# An antibody Fv against a C-type lysozyme inhibitor domain

A tryptophan on one of the target's strands marked the site, with a methionine nearby and polar loops around them. The target was a C-type lysozyme inhibitor domain-containing protein from Pseudomonadota. All structures and binding effects here were computed rather than measured, and could be mistaken.

Target: MKKLALAAALLALAACASPTTPGGPRADWRCDGGAAFSMRLTSEGNAEVFAAGQIYHLPGVQAGSGTRYTNGSVEYWEHGDEAMLNGARGGPYTNCRRG

Starting Fv: VH: QVQLPESGPRLVKPSETLSLTCSVSGESITRLGVSWTWIRQHPGKGLEWIGNIFSGGNTFYSPSLKTRLTISIDTSKNQFYLRLNSATAADTAVYYCARTVLGKNSSGLYYDAMDVWGQGTTVTVSS VL: DIVMTQSPLSLPVTPGEPASISCRSSQSLLESNGYNYLDWYLQKPGQSPQLLIYLGSNRASGVPDRFSGSGSGTYFTLKISRVEAEDVGVYYCMQITWRRITFGQGTKVEIK

Backbone model:
């Protein structure tokens, strides 16, 4: 059932992503407890995160290592094959790995 | 004014669990852009990082302590916790909690800073 | 894990004279964005540590301009152009990576 929510979320992101706004490839993240989310970079350099039926638009911030994005309520931080997502619906999102 | 008082037993017997609480006052522990940090200082030695926790539950632990270490958070009490199992005399130290913030300077440059520290609490592990 | 090595570990100083502390990391702290993720902290006697320098060379708010940080990659220096009595304490270099924070051993600065 969690995988169905993710699949529906990916389809919703594809439908919401305008063909006229190019973006990067979508990354899928699998986390502890069966939690999952996906994201892509927009052409503006922001992170578009989809989690549990919600879309989050996260401006980039500089980090000590890896890549970090936040809107003040939701935060996505990735480093190599690992990531975390804080503040989004459907959490906790811990120990996340690329899917 | 943000303050981070530490509390917990000051004497722990060997093999028992060292447990400390950091109470966060002056702001919500759920503030984004921050992590909540444990650091210790052994007698006559420098600072040693123990681990961090974010309000969403993500933790990062020192490799040397990871197998014995749990850091947890209770957002309803505005507190975070340190548990170190199987304590030995080598765990005798002053323990600090700290806030690590994502600061931003006037030019828009972000940086991490441990900007608020507790006063520290001495924990002795002995029979 | 990243090892941070400071030199010297003890630094007796005369007020009014310069002081210099070095820090070497076992791995480069220079990220692809062009910034060095190396900070300096001071723990004055009886006080908690306070940030002096961030990202290799930026002074934190309220830090006097007699403090400066320099270096890149694996080798960094903190300089005090004219030591004052209030500058005594233990100076730490520190790095933050995605999953780790590492302090140097500390340099104790004290009046001769």

Numbering ran sequentially along each chain. Binder residues carry HC (heavy chain) or LC (light chain), and unprefixed residues belong to the target. Each mutant was built on the incumbent, the best design so far, and compared with it.

## HC N58R and LC Y37R

With HC N58R and LC Y37R, the predicted association deteriorated. HC N58, in CDR-H2, had packed against M84 and T94 and hydrogen-bonded to N86 and the Y93 backbone. LC Y37, in CDR-L1, had covered Q62 through G64, bonding to Q62 and the A63 backbone. The mutant could not be placed reliably. Long, charged arginines may have disturbed either polar fit, but their effects were inseparable.

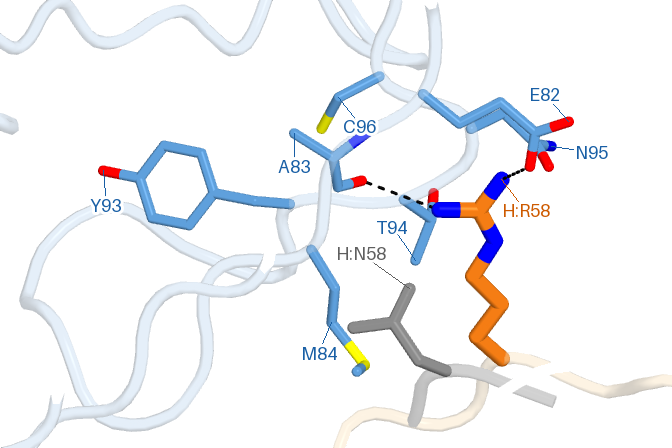
HC N58R near M84, Y93 and T94, with the old side chain gray, the new one orange and target residues blue. Dashes in these pictures mark polar contacts in a single prediction; the text counts only contacts that most of the models share.

## LC R99L

The predicted binding outcome for LC R99L was a loss. The CDR-L3 arginine had formed a salt bridge with E82, and the leucine version had no dependable pose. A greasy side chain may have sat poorly near that carboxylate, which did not establish that the bridge itself was needed.

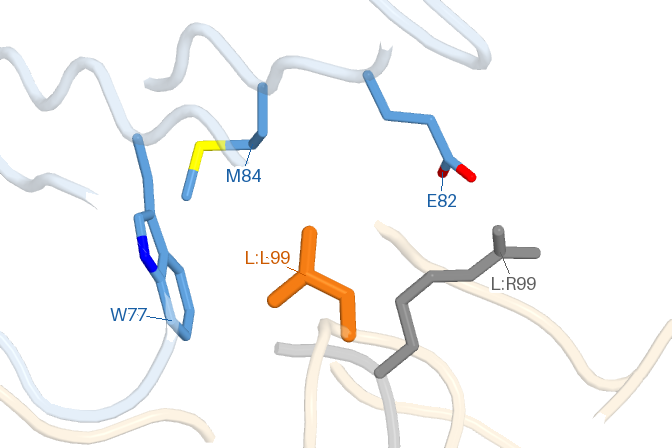
LC R99L near W77, E82 and M84.

## HC N58T

For HC N58T, computed binding decreased. The binding mode became uncertain. Threonine, though polar, is shorter and lacks an amide, so it probably could not reproduce the bonds to N86 and the Y93 backbone.

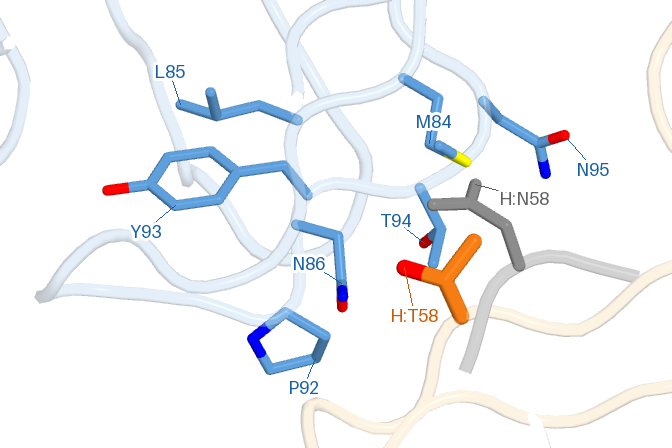
HC N58T near M84, N86, Y93 and T94.

## HC N58Y

Expected affinity following HC N58Y fell below the incumbent's. No trustworthy complex emerged to show what the ring did. Together with the threonine result, this suggested that the spot beside M84 and T94 favored asparagine's particular size and bonding geometry.

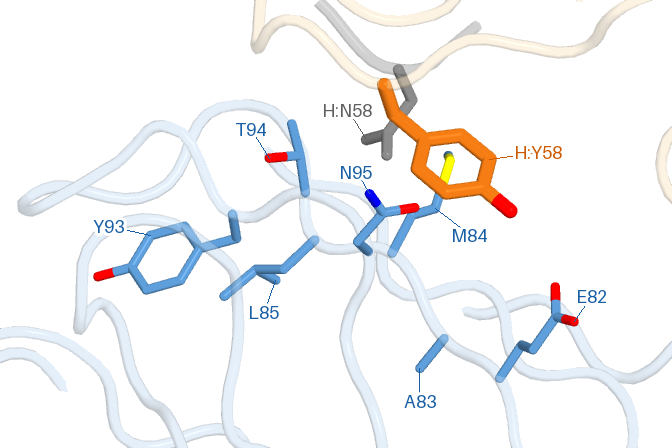
HC N58Y near M84, Y93 and T94.

## HC L32Y and LC W98Q

With HC L32Y and LC W98Q, the modelled association weakened. HC L32, in CDR-H1, had rested on G72, S73 and V74. LC W98, in CDR-L3, had spread across W77, H79, E82 and A83, its backbone bonding to S65. The new arrangement was unresolved. Glutamine offers less packing surface and tyrosine needs more room, so either change could have been responsible.

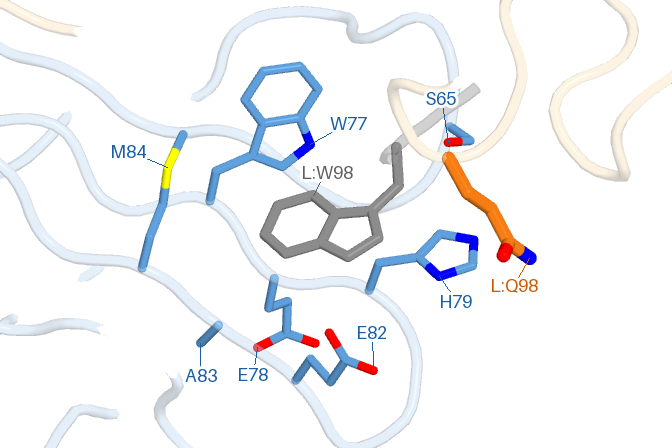
LC W98Q near S65, W77, H79 and E82, with the mutant laid onto the earlier pose.

## LC R99P

Against the incumbent, LC R99P came out as a predicted loss. Proline could not pair with E82, and the model settled on no credible placement. Its ring restricts the backbone and may have distorted the loop carrying LC W98.

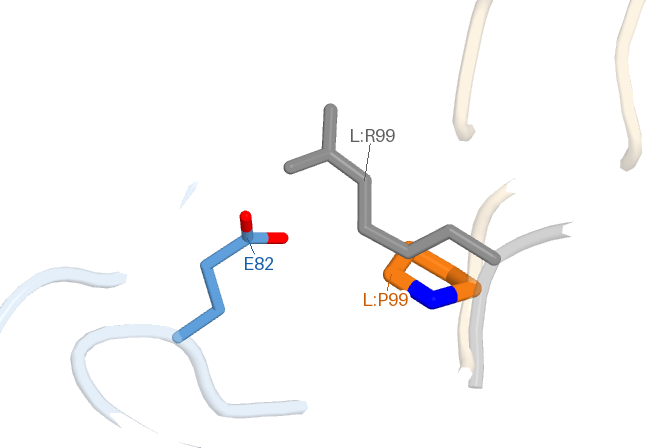
LC R99P near E82.

## HC F54V and HC F60Y

Computed binding for HC F54V with HC F60Y showed a decrease. In CDR-H2, HC F54 had packed against W77 and M84, while HC F60 only grazed M84. The mutant's contacts could not be read reliably. Valine plausibly left that hydrophobic patch underfilled, although the added tyrosine hydroxyl could also have mattered.

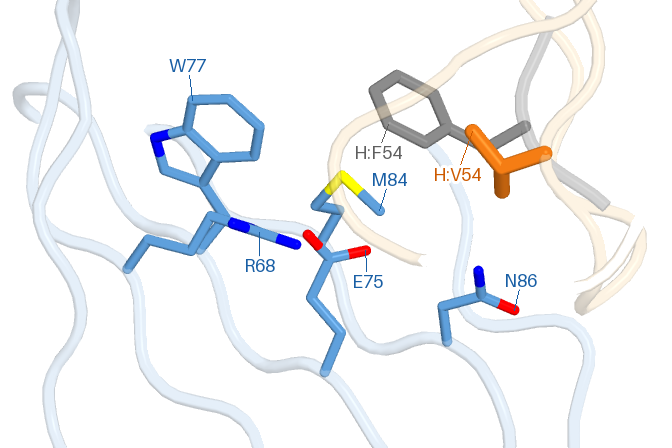
HC F54V near W77, M84 and N86.

## HC G56N

Following HC G56N, predicted affinity declined. The CDR-H2 glycine had brushed N86, P92 and T94, whereas the mutant lacked a convincing pose. A side chain may have crowded this close approach or restricted the loop's shape.

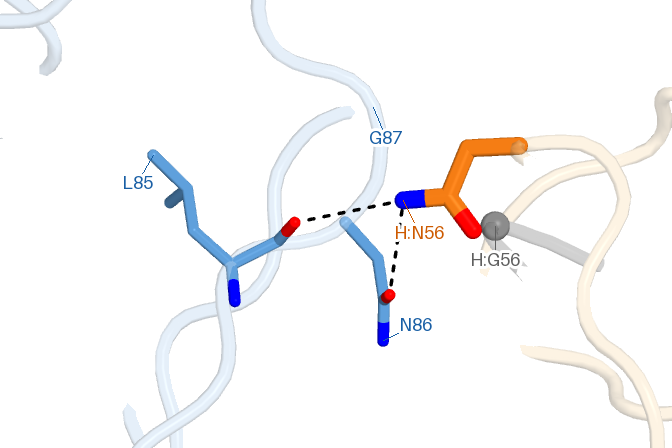
HC G56N near L85, N86 and G87.

## LC L55T

With LC L55T, the association seemed to deteriorate in the model. This CDR-L2 leucine had made no lasting target contact, and the mutant's position was uncertain. The contacts did not explain the result.

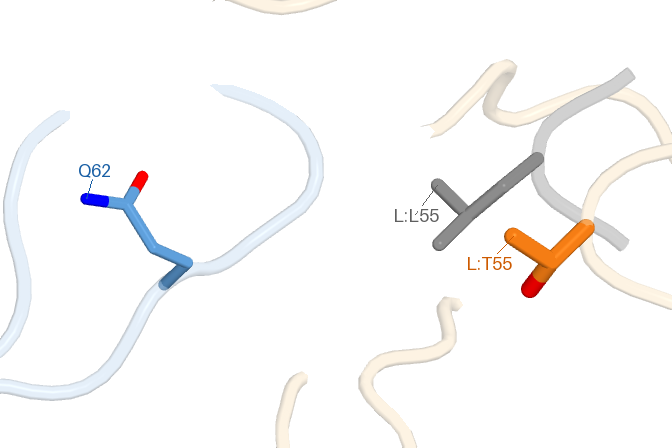
LC L55T near Q62.

## LC E31H and LC T97D

The predicted outcome for LC E31H with LC T97D was a gain. In CDR-L1, the glutamate had simply rested on G64; histidine kept that packing and added a hydrogen bond to the A63 backbone. In CDR-L3, aspartate packed against S65, which threonine had only skimmed. This small-residue loop leaves its backbone accessible, and histidine can donate a bond to a carbonyl where glutamate normally cannot. Neither change could be credited alone, and both entered the new incumbent.

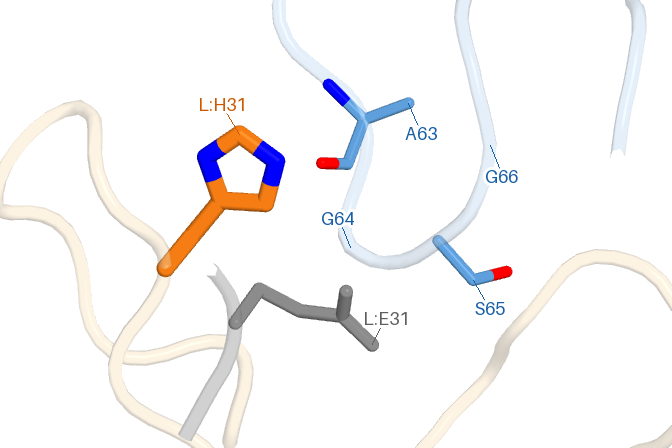
LC E31H near A63, G64 and S65.

## HC Y110L

For HC Y110L, computed binding was about unchanged. The CDR-H3 leucine retained tyrosine's packing on V61 and its backbone bond to Q62, but lost the packing on Q62. Elsewhere, the salt bridge between LC R99 and E82 disappeared. The aromatic ring therefore seemed dispensable, perhaps because the bond came from the main chain. The incumbent kept its tyrosine.

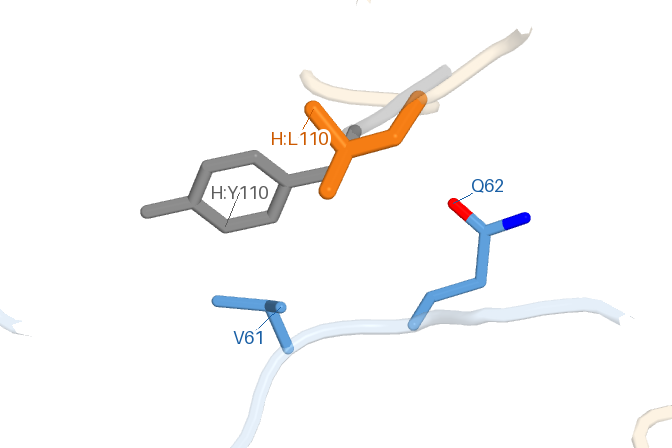
HC Y110L near V61 and Q62.

## HC F54V and LC D97S

Following HC F54V and LC D97S, expected affinity dropped sharply. The changes removed the ring lying on W77 and M84 and shortened the side chain against S65, leaving no reliable pose. Both mutants containing HC F54V had now fallen behind, which implicated the ring without isolating it.

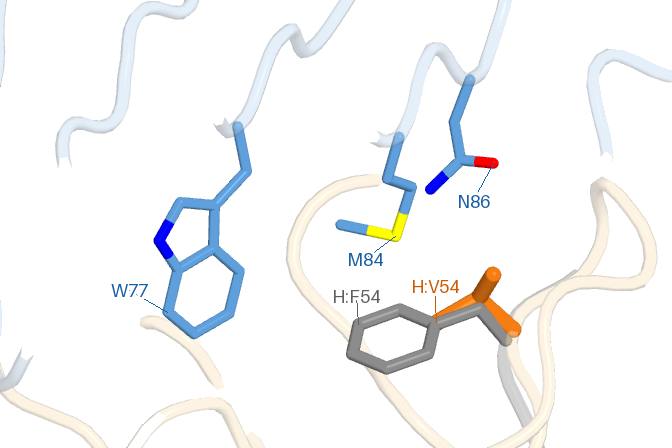
HC F54V near W77, M84 and N86.

## HC F54P and LC R99N

With HC F54P and LC R99N, the predicted association deteriorated greatly. Both the aromatic cover over W77 and M84 and the charge opposite E82 were removed, and the complex could not be modelled with confidence. Proline might also have bent CDR-H2, but the two contributions remained entangled.

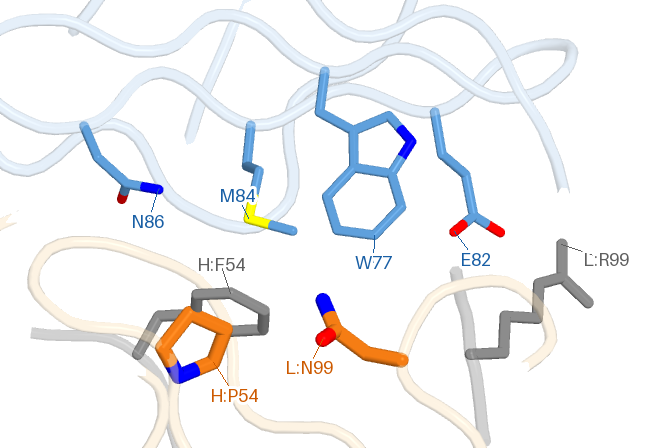
LC R99N and HC F54P near W77, E82, M84 and N86, with the mutant laid onto the earlier pose.

## LC R99G

Relative to the incumbent, LC R99G was a predicted gain. Glycine made no salt bridge with E82 and only lightly touched W77, so direct contacts did not explain the improvement. Its flexibility or lack of bulk may have let CDR-L3 settle in a way that leucine and proline could not, though those were tried on the starting background. The change was carried forward.

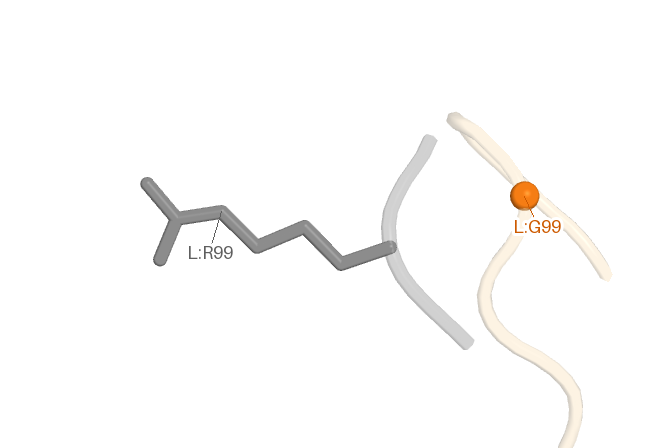
LC R99G, with the old binder laid onto the new pose and no target residue close enough to draw.

## HC L32I

Computed binding for HC L32I increased. In the incumbent, leucine had packed on S73 and G87. Isoleucine contacted G72, S73, E75 and N86, while HC Y110 regained packing on Q62. Branching closer to the backbone may have suited this surface better at the same side-chain size. The change was kept.

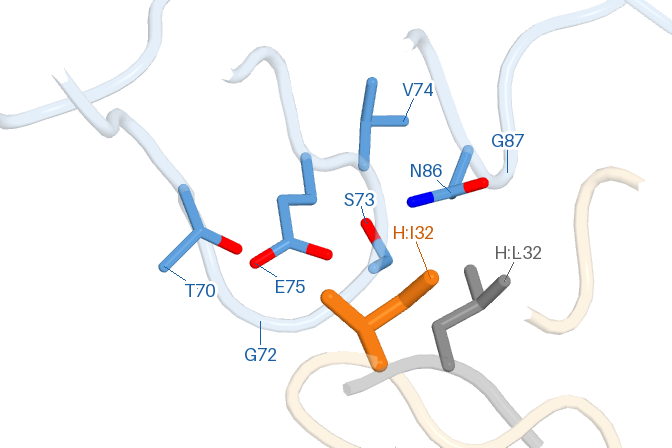
HC L32I near G72, S73, E75, N86 and G87.

## The final design

The overall best combined HC L32I with LC E31H, T97D and R99G. Its predicted binding was far better than the start's, and its interface was modelled with confidence.

Final Fv: VH: QVQLPESGPRLVKPSETLSLTCSVSGESITRIGVSWTWIRQHPGKGLEWIGNIFSGGNTFYSPSLKTRLTISIDTSKNQFYLRLNSATAADTAVYYCARTVLGKNSSGLYYDAMDVWGQGTTVTVSS VL: DIVMTQSPLSLPVTPGEPASISCRSSQSLLHSNGYNYLDWYLQKPGQSPQLLIYLGSNRASGVPDRFSGSGSGTYFTLKISRVEAEDVGVYYCMQIDWGRITFGQGTKVEIK

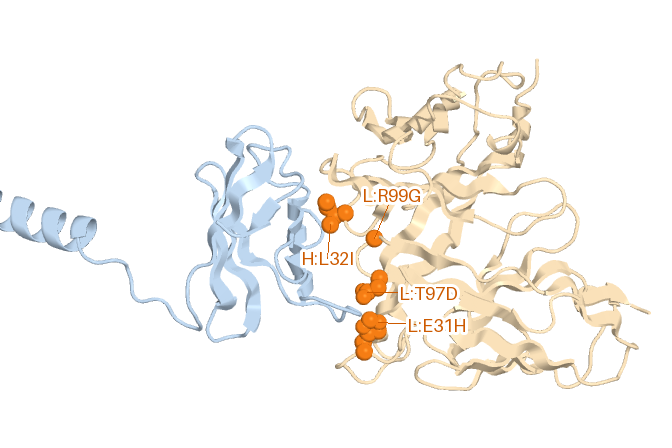
The final complex, with the target pale blue, the binder pale orange and side chains differing from the start as orange spheres.

## What the predictions favored

On the strands, the predictions favored aromatic cover: HC F54 and LC W98 on W77 and M84, supported by HC F60 on M84. Beside them, HC G56 bonded to N86 through its backbone, and HC N58 bonded to the Y93 and N95 backbones. Isoleucine suited HC position 32. R68 was met by HC L102 packing and an HC D112 salt bridge, neither of which was varied.

Along the loop from Q62 to S65, the models favored hydrogen-bonding partners. LC Y37 engaged Q62, LC N33 the A63 backbone, LC H31 the G64 backbone in the final pose, and LC D97 both the side chain and backbone of S65. HC position 110 accepted tyrosine or leucine against V61.

The predictions argued against replacing HC N58, enlarging HC G56 or making LC L55T, and less cleanly against shrinking HC F54 or LC W98. At LC position 99, they disfavored leucine and proline, and preferred glycine even to a salt bridge with E82.